# Shaping a minibinder against an ester cyclase

The target is an ester cyclase from a Chloroflexia bacterium, possibly a single domain of it: MMQTKDAPATTERGRRKSDRTRAMLSAYLEDLLSGDDFGRHMAEDVTFTTMETGDVTHGRDDVVGLITFMHHQAFDASPVVRTLIVDDGQAALEADFVATHTGEFAGIGPTGRQVSVPYAITYDIEDDSITALRMYMAMTSLVGQLQEG

The starting design is a 93-residue minibinder: SEEEDERTRELLTLGSVRVSFPPGAALQAKGPNLRRHRRKLRRILREYEEIREGASEEVKEDADKAIENAKRVIKFVEGAMERDREEQRRKRQ

Here is the predicted structure of the unmutated complex.
């Protein structure tokens, strides 16, 4: 990349912050996948927005509850990460929601069907904590896969 | 029309997704958050009832299932609210 007149100090500080952000997100994803306390990486007033519907879930307890519901209660999920891009104060994840339908979701009792739906999440990050998640996922496709059986 | 029926099914499906999230959050929710969840669910139920009013016979059964599910989820959240109120009463004694 082309060098700037402020590059050495600014670039190094930016690199260190971006490295810490990536380390935090990696720990968050590891906690989530292993069933550990992934909420420890979130701000108390974090928001989770379901972009397809515009619904916002407010607060760490409710956001943790929502994510736990999707990964461990309605589904037994093992998401497959495709891409993780991290920048200063921001990140983007591209993944597949790969899961088995094990609990009630969208009025549909457990079918045992396996689903795979691609999705993306963007993150706002401040002081090494997630302050916002925005999920881009076609939930109608998810429901459609449950109804194919 | 088939286009109108497809649009109706999409709205019902999205609503069914929306009503699933408050029960998940309610596992950890207390007082004020439970009331917020109930308000949101009641809004969705009204939306469903409006959708059903204009629905063709082809999709009316789908709308009825969505309404029944929303009512059941509201009842679940109301139960959580009652348990929370009872717990608060015991703490004051």
């Amino acid at each position: 990349m082309m060098q700037t007149k402020d590059a050495p100090a600014t670039t190094e500080r930016g690199r260190r912050k971006s490295d810490r952000t990536r380390a935090m997100l990696s720990a968050y994803l590891e906690d989530l996948l292993s069933g550990d306390d992934f909420g420890r990486h979130m701000a108390e007033d974090v928001t989770f927005t379901t972009m397809e519907t515009g619904d916002v879930t407010h607060g760490r307890d409710d956001v943790v509850g929502l994510i736990t519901f999707m990964h461990h209660q309605a589904f037994d999920a093992s998401p497959v990460v495709r891409t993780l891009i991290v920048d200063d104060g921001q990140a983007a994840l591209e993944a597949d929601f790969v899961a088995t339908h094990t609990g009630e979701f969208a009025g549909i009792g457990p079918t045992g069907r396996q689903v795979s739906v691609p999705y993306a999440i963007t993150y706002d990050i401040e002081d090494d904590s997630i302050t916002a998640l925005r999920m881009y996922m076609a939930m109608t496709s998810l429901v459609g896969q449950l109804q194919e059986g | 029309s088939e286009e109108e029926d497809e649009r109706t099914r999409e709205l019902l499906t999205l609503g069914s997704v929306r009503v699933s999230f408050p029960p998940g959050a309610a596992l950890q929710a207390k007082g004020p958050n439970l009331r917020r969840h109930r308000r949101k669910l009641r809004r969705i139920l009204r939306e469903y009832e409006e959708i059903r009013e204009g629905a063709s016979e082809e999709v009316k059964e789908d709308a009825d299932k969505a309404i029944e599910n929303a009512k059941r989820v509201i009842k679940f959240v109301e139960g959580a609210m009652e348990r929370d109120r009872e717990e608060q009463r015991r703490k004051r004694q």

The binder's first helix lies across a largely nonpolar target surface that includes Leu66, Phe69, Phe105 and Met139. Nearby, binder Arg18 and Lys40 form salt bridges with target Asp55, and binder Arg72 with target Glu104.

All structures and binding effects here are computed, not measured. Each step mutates the running best, initially the starting design, and is compared with it.

## 1. Arg18→Lys and Ala25→Leu

In the first helix, Arg18 contacts target Thr53 and Asp55, while Ala25 grazes target Asp62 and Gly65. Predicted binding is weaker, so both mutations are dropped. Lysine loses the salt bridge, and leucine presses against target Asp62, Gly65 and Leu66. Either the lost charge pair or crowding could be responsible.

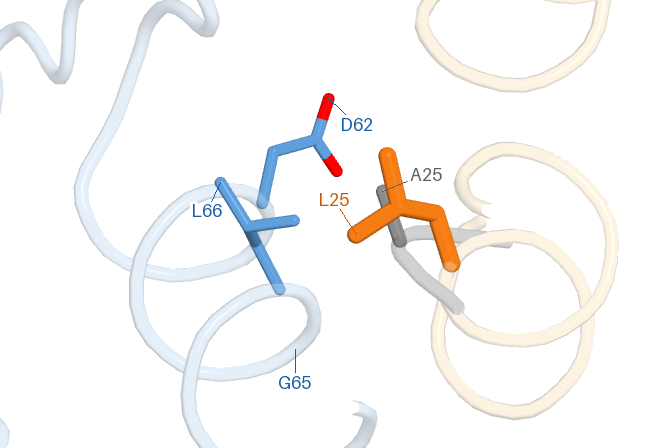
Ala25→Leu beside target Asp62, Gly65 and Leu66, with the old side chain gray, the new one orange and target residues blue. The close-ups each come from a single predicted structure, whose polar contacts are dashed; the text counts only contacts that most of the models share.

## 2. Leu14→His and Gln28→Met

Leu14 rests on target Glu52 and Thr140; Gln28, farther along the first helix, brushes target Asp61. The pair is computed to be strongly unfavorable and is discarded. No reliable bound arrangement emerges. Polar histidine may suit leucine's place poorly, but the two effects cannot be separated.

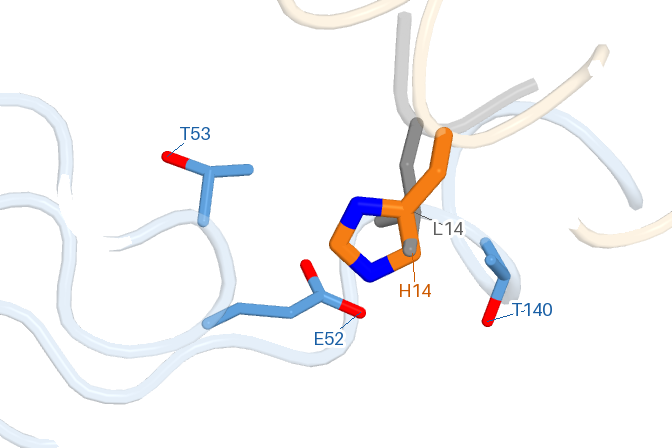
Leu14→His near target Glu52, Thr53 and Thr140.

## 3. Glu10→Asp and Arg36→His

Glu10 in the first helix and Arg36 in the second just reach target Thr140 and Asp62, respectively. Predicted affinity is essentially unchanged, and neither is kept. Aspartate still grazes Thr140 and histidine skims target Val56, contacts probably too marginal to matter.

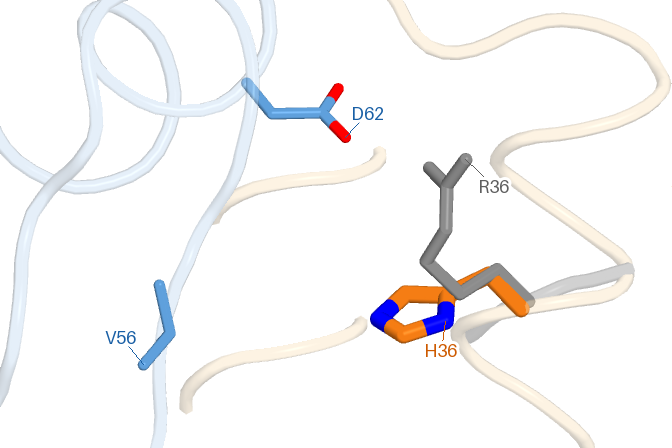
Arg36→His near target Val56 and Asp62.

## 4. Val17→Pro

Val17 sits within the first helix, against target Phe105 and Met139. Predicted binding is far weaker, and valine stays. The variant cannot be placed confidently on the target. Proline lacks the backbone NH needed for helical hydrogen bonding, so it probably distorts the main binding helix.

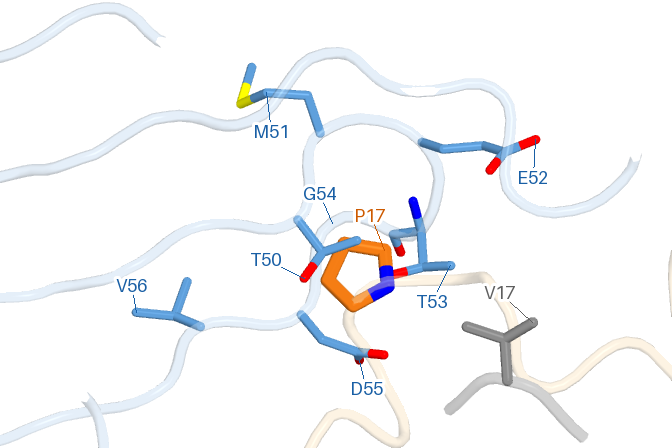
Val17→Pro, with the variant laid onto the earlier design's pose, beside target residues Thr50 through Val56.

## 5. Lys40→Arg

From the second helix, Lys40 forms a salt bridge with target Asp55. The swap is computed to be neutral, so lysine remains. Arginine preserves the bridge, suggesting that either positive side chain serves.

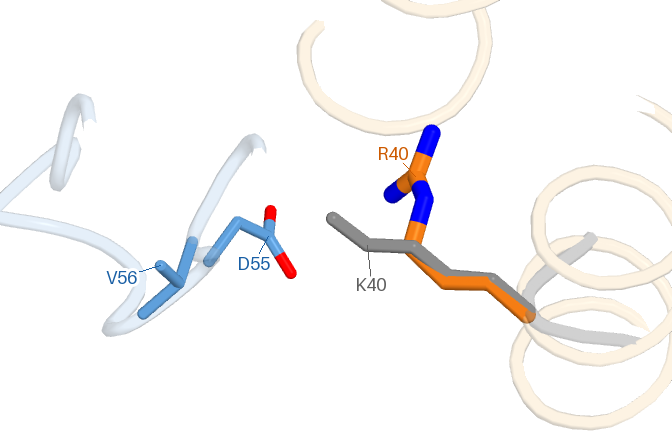
Lys40→Arg beside target Asp55 and Val56.

## 6. Pro23→Tyr

Pro23, in the first helix, has no consistent target contact. Predicted affinity is higher, and this variant becomes the running best. Tyrosine lies against target Phe69 and Glu104. Binder Leu27, Gln28 and Asn33 also gain contacts, with target Phe69, Gly65 and Asp62 respectively. The aromatic ring plausibly covers exposed nonpolar surface, while removing proline may help the helix settle.

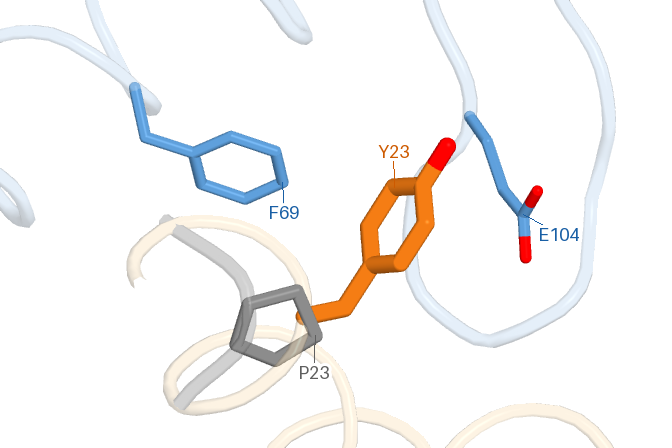
Pro23→Tyr beside target Phe69 and Glu104.

## 7. Gln28→Arg and Arg35→Pro

Gln28 now rests on target Gly65, hydrogen-bonding to its backbone and to target Gln73. Arg35, in the second helix, makes no lasting contact. Predicted binding is about the same, and the pair is set aside. Arginine keeps the Gly65 contact without the hydrogen bonds, and proline stays clear of the target. Opposing effects could be hidden here.

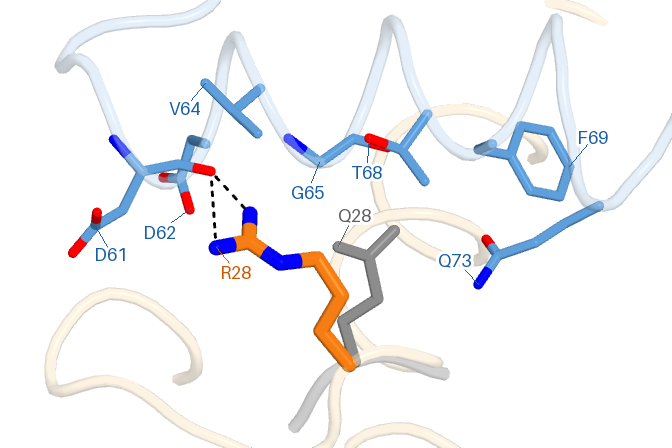
Gln28→Arg near target Asp61, Val64, Gly65 and Gln73.

## 8. Asn33→Glu and Arg72→Gln

Asn33, in the second helix, hydrogen-bonds to target Asp62; Arg72, in the third, pairs with target Glu104. The combination is computed to be unfavorable and is dropped. Glutamate brings negative charge close to target Asp61 and Asp62, while glutamine gives up the salt bridge. Repulsion and lost attraction may both contribute.

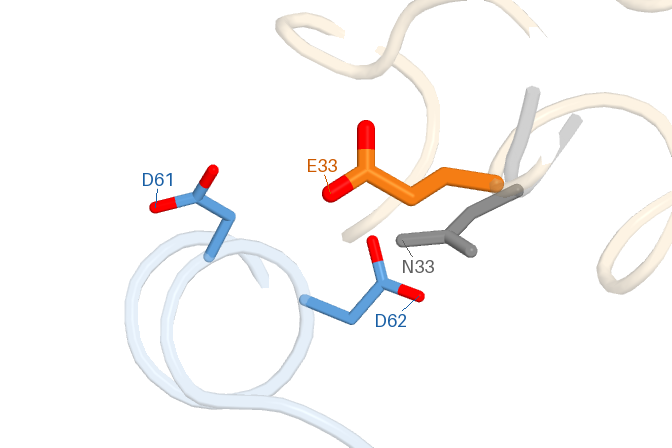
Asn33→Glu beside target Asp61 and Asp62.

## 9. Phe21→Gln

Phe21 reaches from the first helix to target Thr50, Leu66 and Met70. Predicted affinity holds roughly steady, and phenylalanine stays. Glutamine hydrogen-bonds to target Thr50 and Thr53, perhaps offsetting the lost nonpolar contacts. This position apparently does not require a ring.

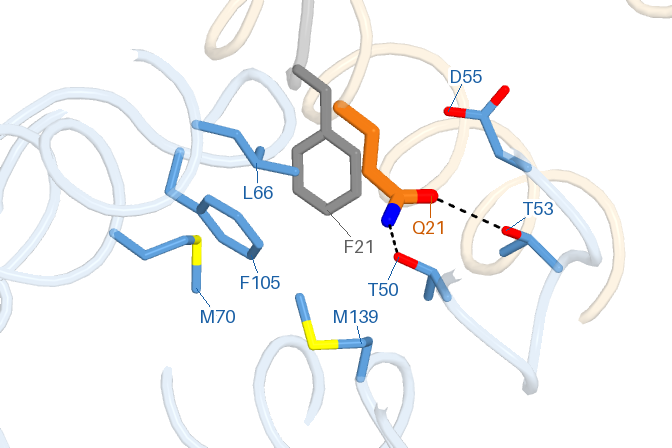
Phe21→Gln among target Thr50, Thr53, Leu66 and Met70.

## 10. Phe21→Met and Gln28→Arg

Phe21 again starts against target Thr50, Leu66 and Met70, and Gln28 against target Gly65 and Gln73. Predicted binding is stronger, and both mutations enter the running best. Methionine fits among target Thr50, Asp55, Leu66 and Met139, while arginine lies along target Asp61, Val64 and Gly65. Binder Arg18 loses its salt bridge to Asp55 as binder Lys40 regains one.

Flexible methionine may suit this partly polar pocket, and arginine may suit the acidic surroundings. Neither is tested alone, so the credit belongs to the pair.

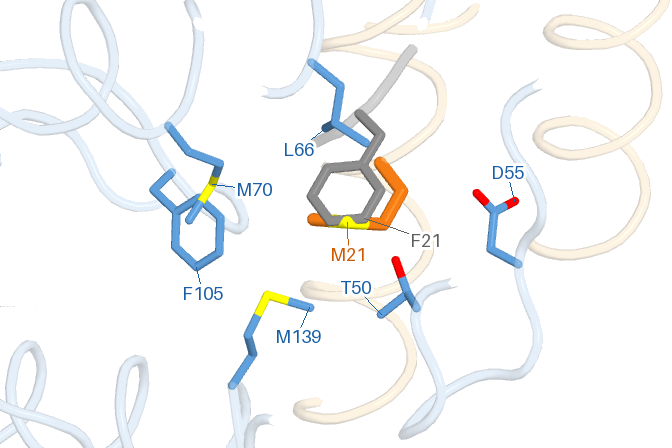
Phe21→Met among target Thr50, Asp55, Leu66 and Met139.

## 11. Ala25→Ser

Ala25 now sits against target Asp62. Predicted affinity is lower, so alanine is retained. Serine only skims target Thr57, Asp62 and Leu66. Binder Met21 trades target Thr50 for Phe105, and binder Asn33 loses a hydrogen bond to the backbone of target His58. Together with step 1, this suggests a snug spot suited to a small, nonpolar, helix-favoring residue.

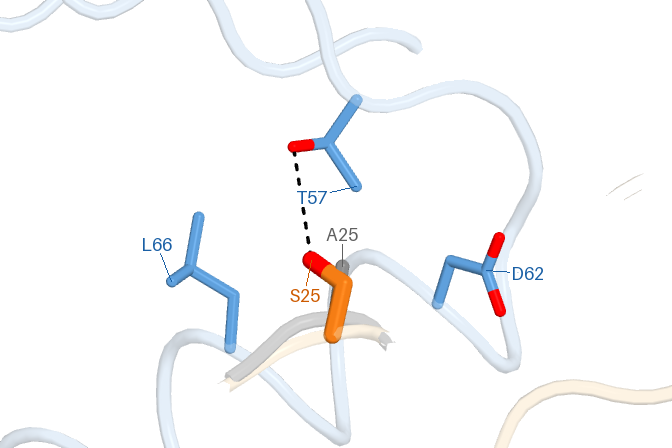
Ala25→Ser near target Thr57, Asp62 and Leu66.

## 12. Ala29→Ser and Arg46→Lys

Ala29, in the loop after the first helix, lightly contacts target Asp62; Arg46, in the second helix, has no regular target partner. The pair is computed to be neutral and is not adopted. Serine hydrogen-bonds to Asp62, while lysine remains away from the interface.

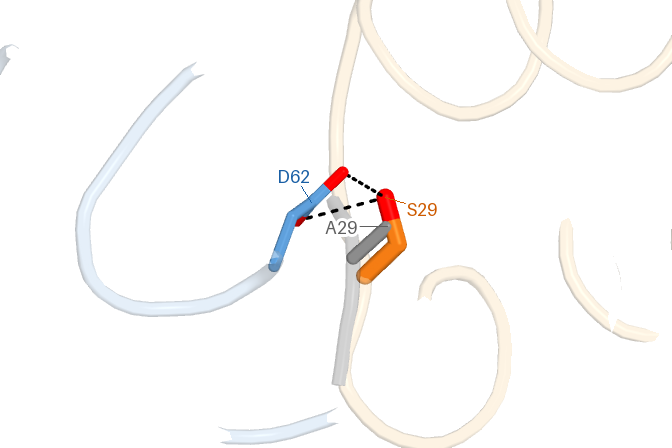
Ala29→Ser beside target Asp62.

## 13. Ala29→Ser and Gly79→Glu

Ala29 grazes target Asp62 as before, and Gly79, in the third helix, lies off the interface. Predicted binding hardly moves, leaving the running best unchanged. The serine hydrogen bond reappears, and glutamate finds no target partner.

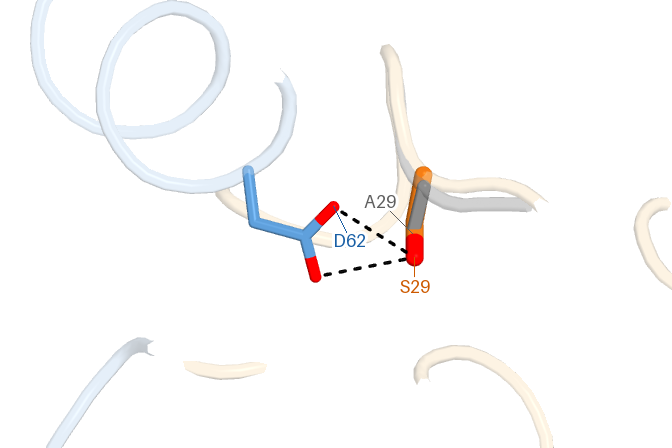
Ala29→Ser, here accompanying Gly79→Glu, beside target Asp62.

## 14. Arg36→Ser

Arg36 leans on target His58 in the running best. Predicted affinity is similar, and arginine stays. Serine loses the contact, which therefore seems to contribute little, in line with step 3.

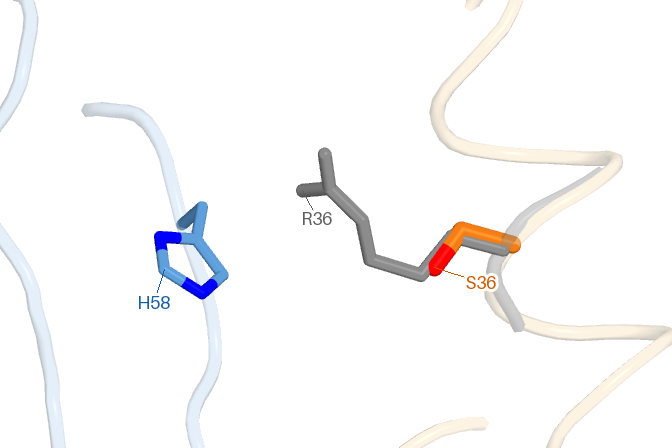
Arg36→Ser near target His58.

## 15. Ala29→Ser

Ala29, at the edge of target Asp62, is now mutated alone. The result is computed to be neutral, and serine is not kept. Its hydrogen bond forms again, but may merely replace bonds that both groups would otherwise make with water.

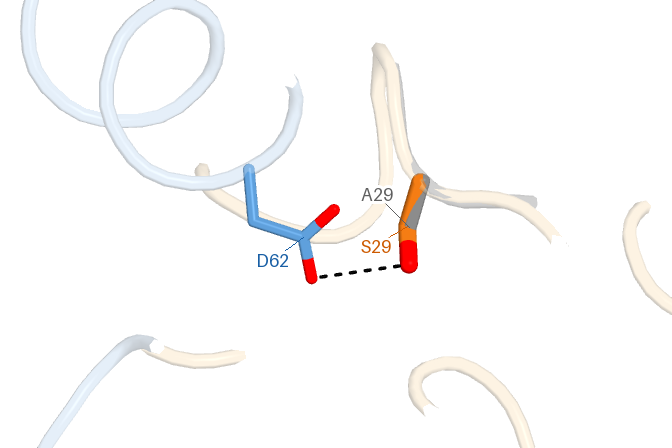
The lone Ala29→Ser mutation beside target Asp62.

## 16. Thr13→His and Val17→Met

On neighboring turns of the first helix, Thr13 contacts target Thr140 and Val143, and Val17 contacts target Met139 and Thr140. Predicted binding is weaker, and both are discarded. Histidine instead hydrogen-bonds to target Gln147, and methionine reaches target Phe105, Met139 and Val143. Binder Met21 loses target Thr50 and Asp55, suggesting that the added bulk at one or both positions displaces the helix.

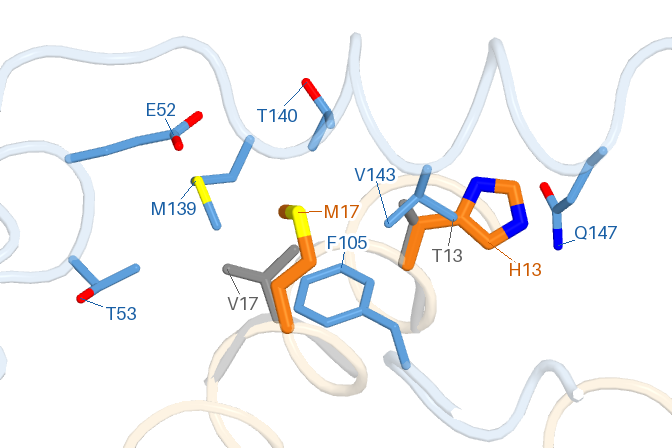
Thr13→His and Val17→Met near target Phe105, Met139, Thr140, Val143 and Gln147.

## 17. Gly79→Glu

Gly79 makes no stable contact with the target. Predicted affinity is about level, so glycine stays. Glutamate makes none either, probably because the position is too distant.

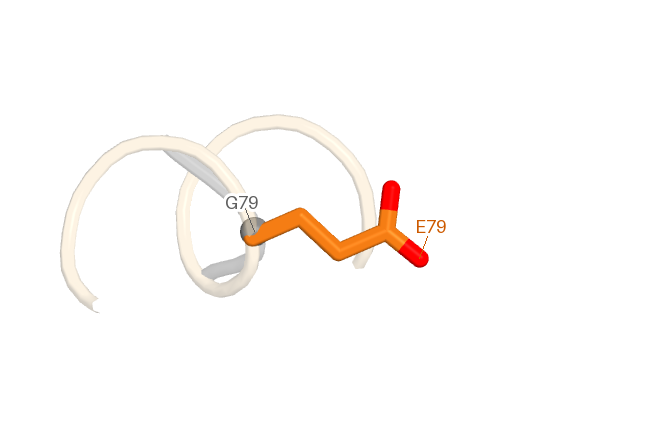
Gly79→Glu, with no target residue close enough to be drawn.

## The final design

The overall best comes from step 10 and carries Phe21→Met, Pro23→Tyr and Gln28→Arg. Its predicted binding is far stronger than the starting design's, and its interface is modelled with confidence.

Its sequence is: SEEEDERTRELLTLGSVRVSMPYGAALRAKGPNLRRHRRKLRRILREYEEIREGASEEVKEDADKAIENAKRVIKFVEGAMERDREEQRRKRQ

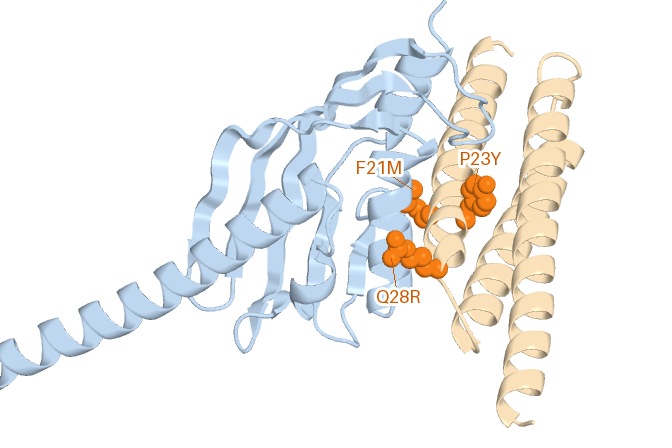
The final complex, with the target pale blue, the binder pale orange and side chains that differ from the start as orange spheres.

## What this target wants from a binder

The predictions favor an unbroken first helix carrying most of the interface. Compact binder Thr13 and Val17, together with Leu14, cover the region around target Met139, Thr140 and Val143. Binder Tyr23 supplies an aromatic ring against target Phe69, and small Ala25 fits beside target Asp62. Flexible Met21 near target Leu66 and long, positive Arg28 near target Asp61 are favored as a pair.

Around this core, the models favor complementing the target's acids: lysine or arginine at binder position 40 for Asp55, neutral Asn33 for Asp62, and Arg72 for Glu104, though the last two are tested only together.

The predictions argue against proline at binder positions 17 and 23, and serine at 25. On evidence from paired mutations, they also discourage extra bulk at 13, 17 and 25, histidine at 14, and negative charge facing target Asp61 and Asp62. The mutations tried at peripheral binder positions, even one that adds a hydrogen bond, bring no clear predicted benefit.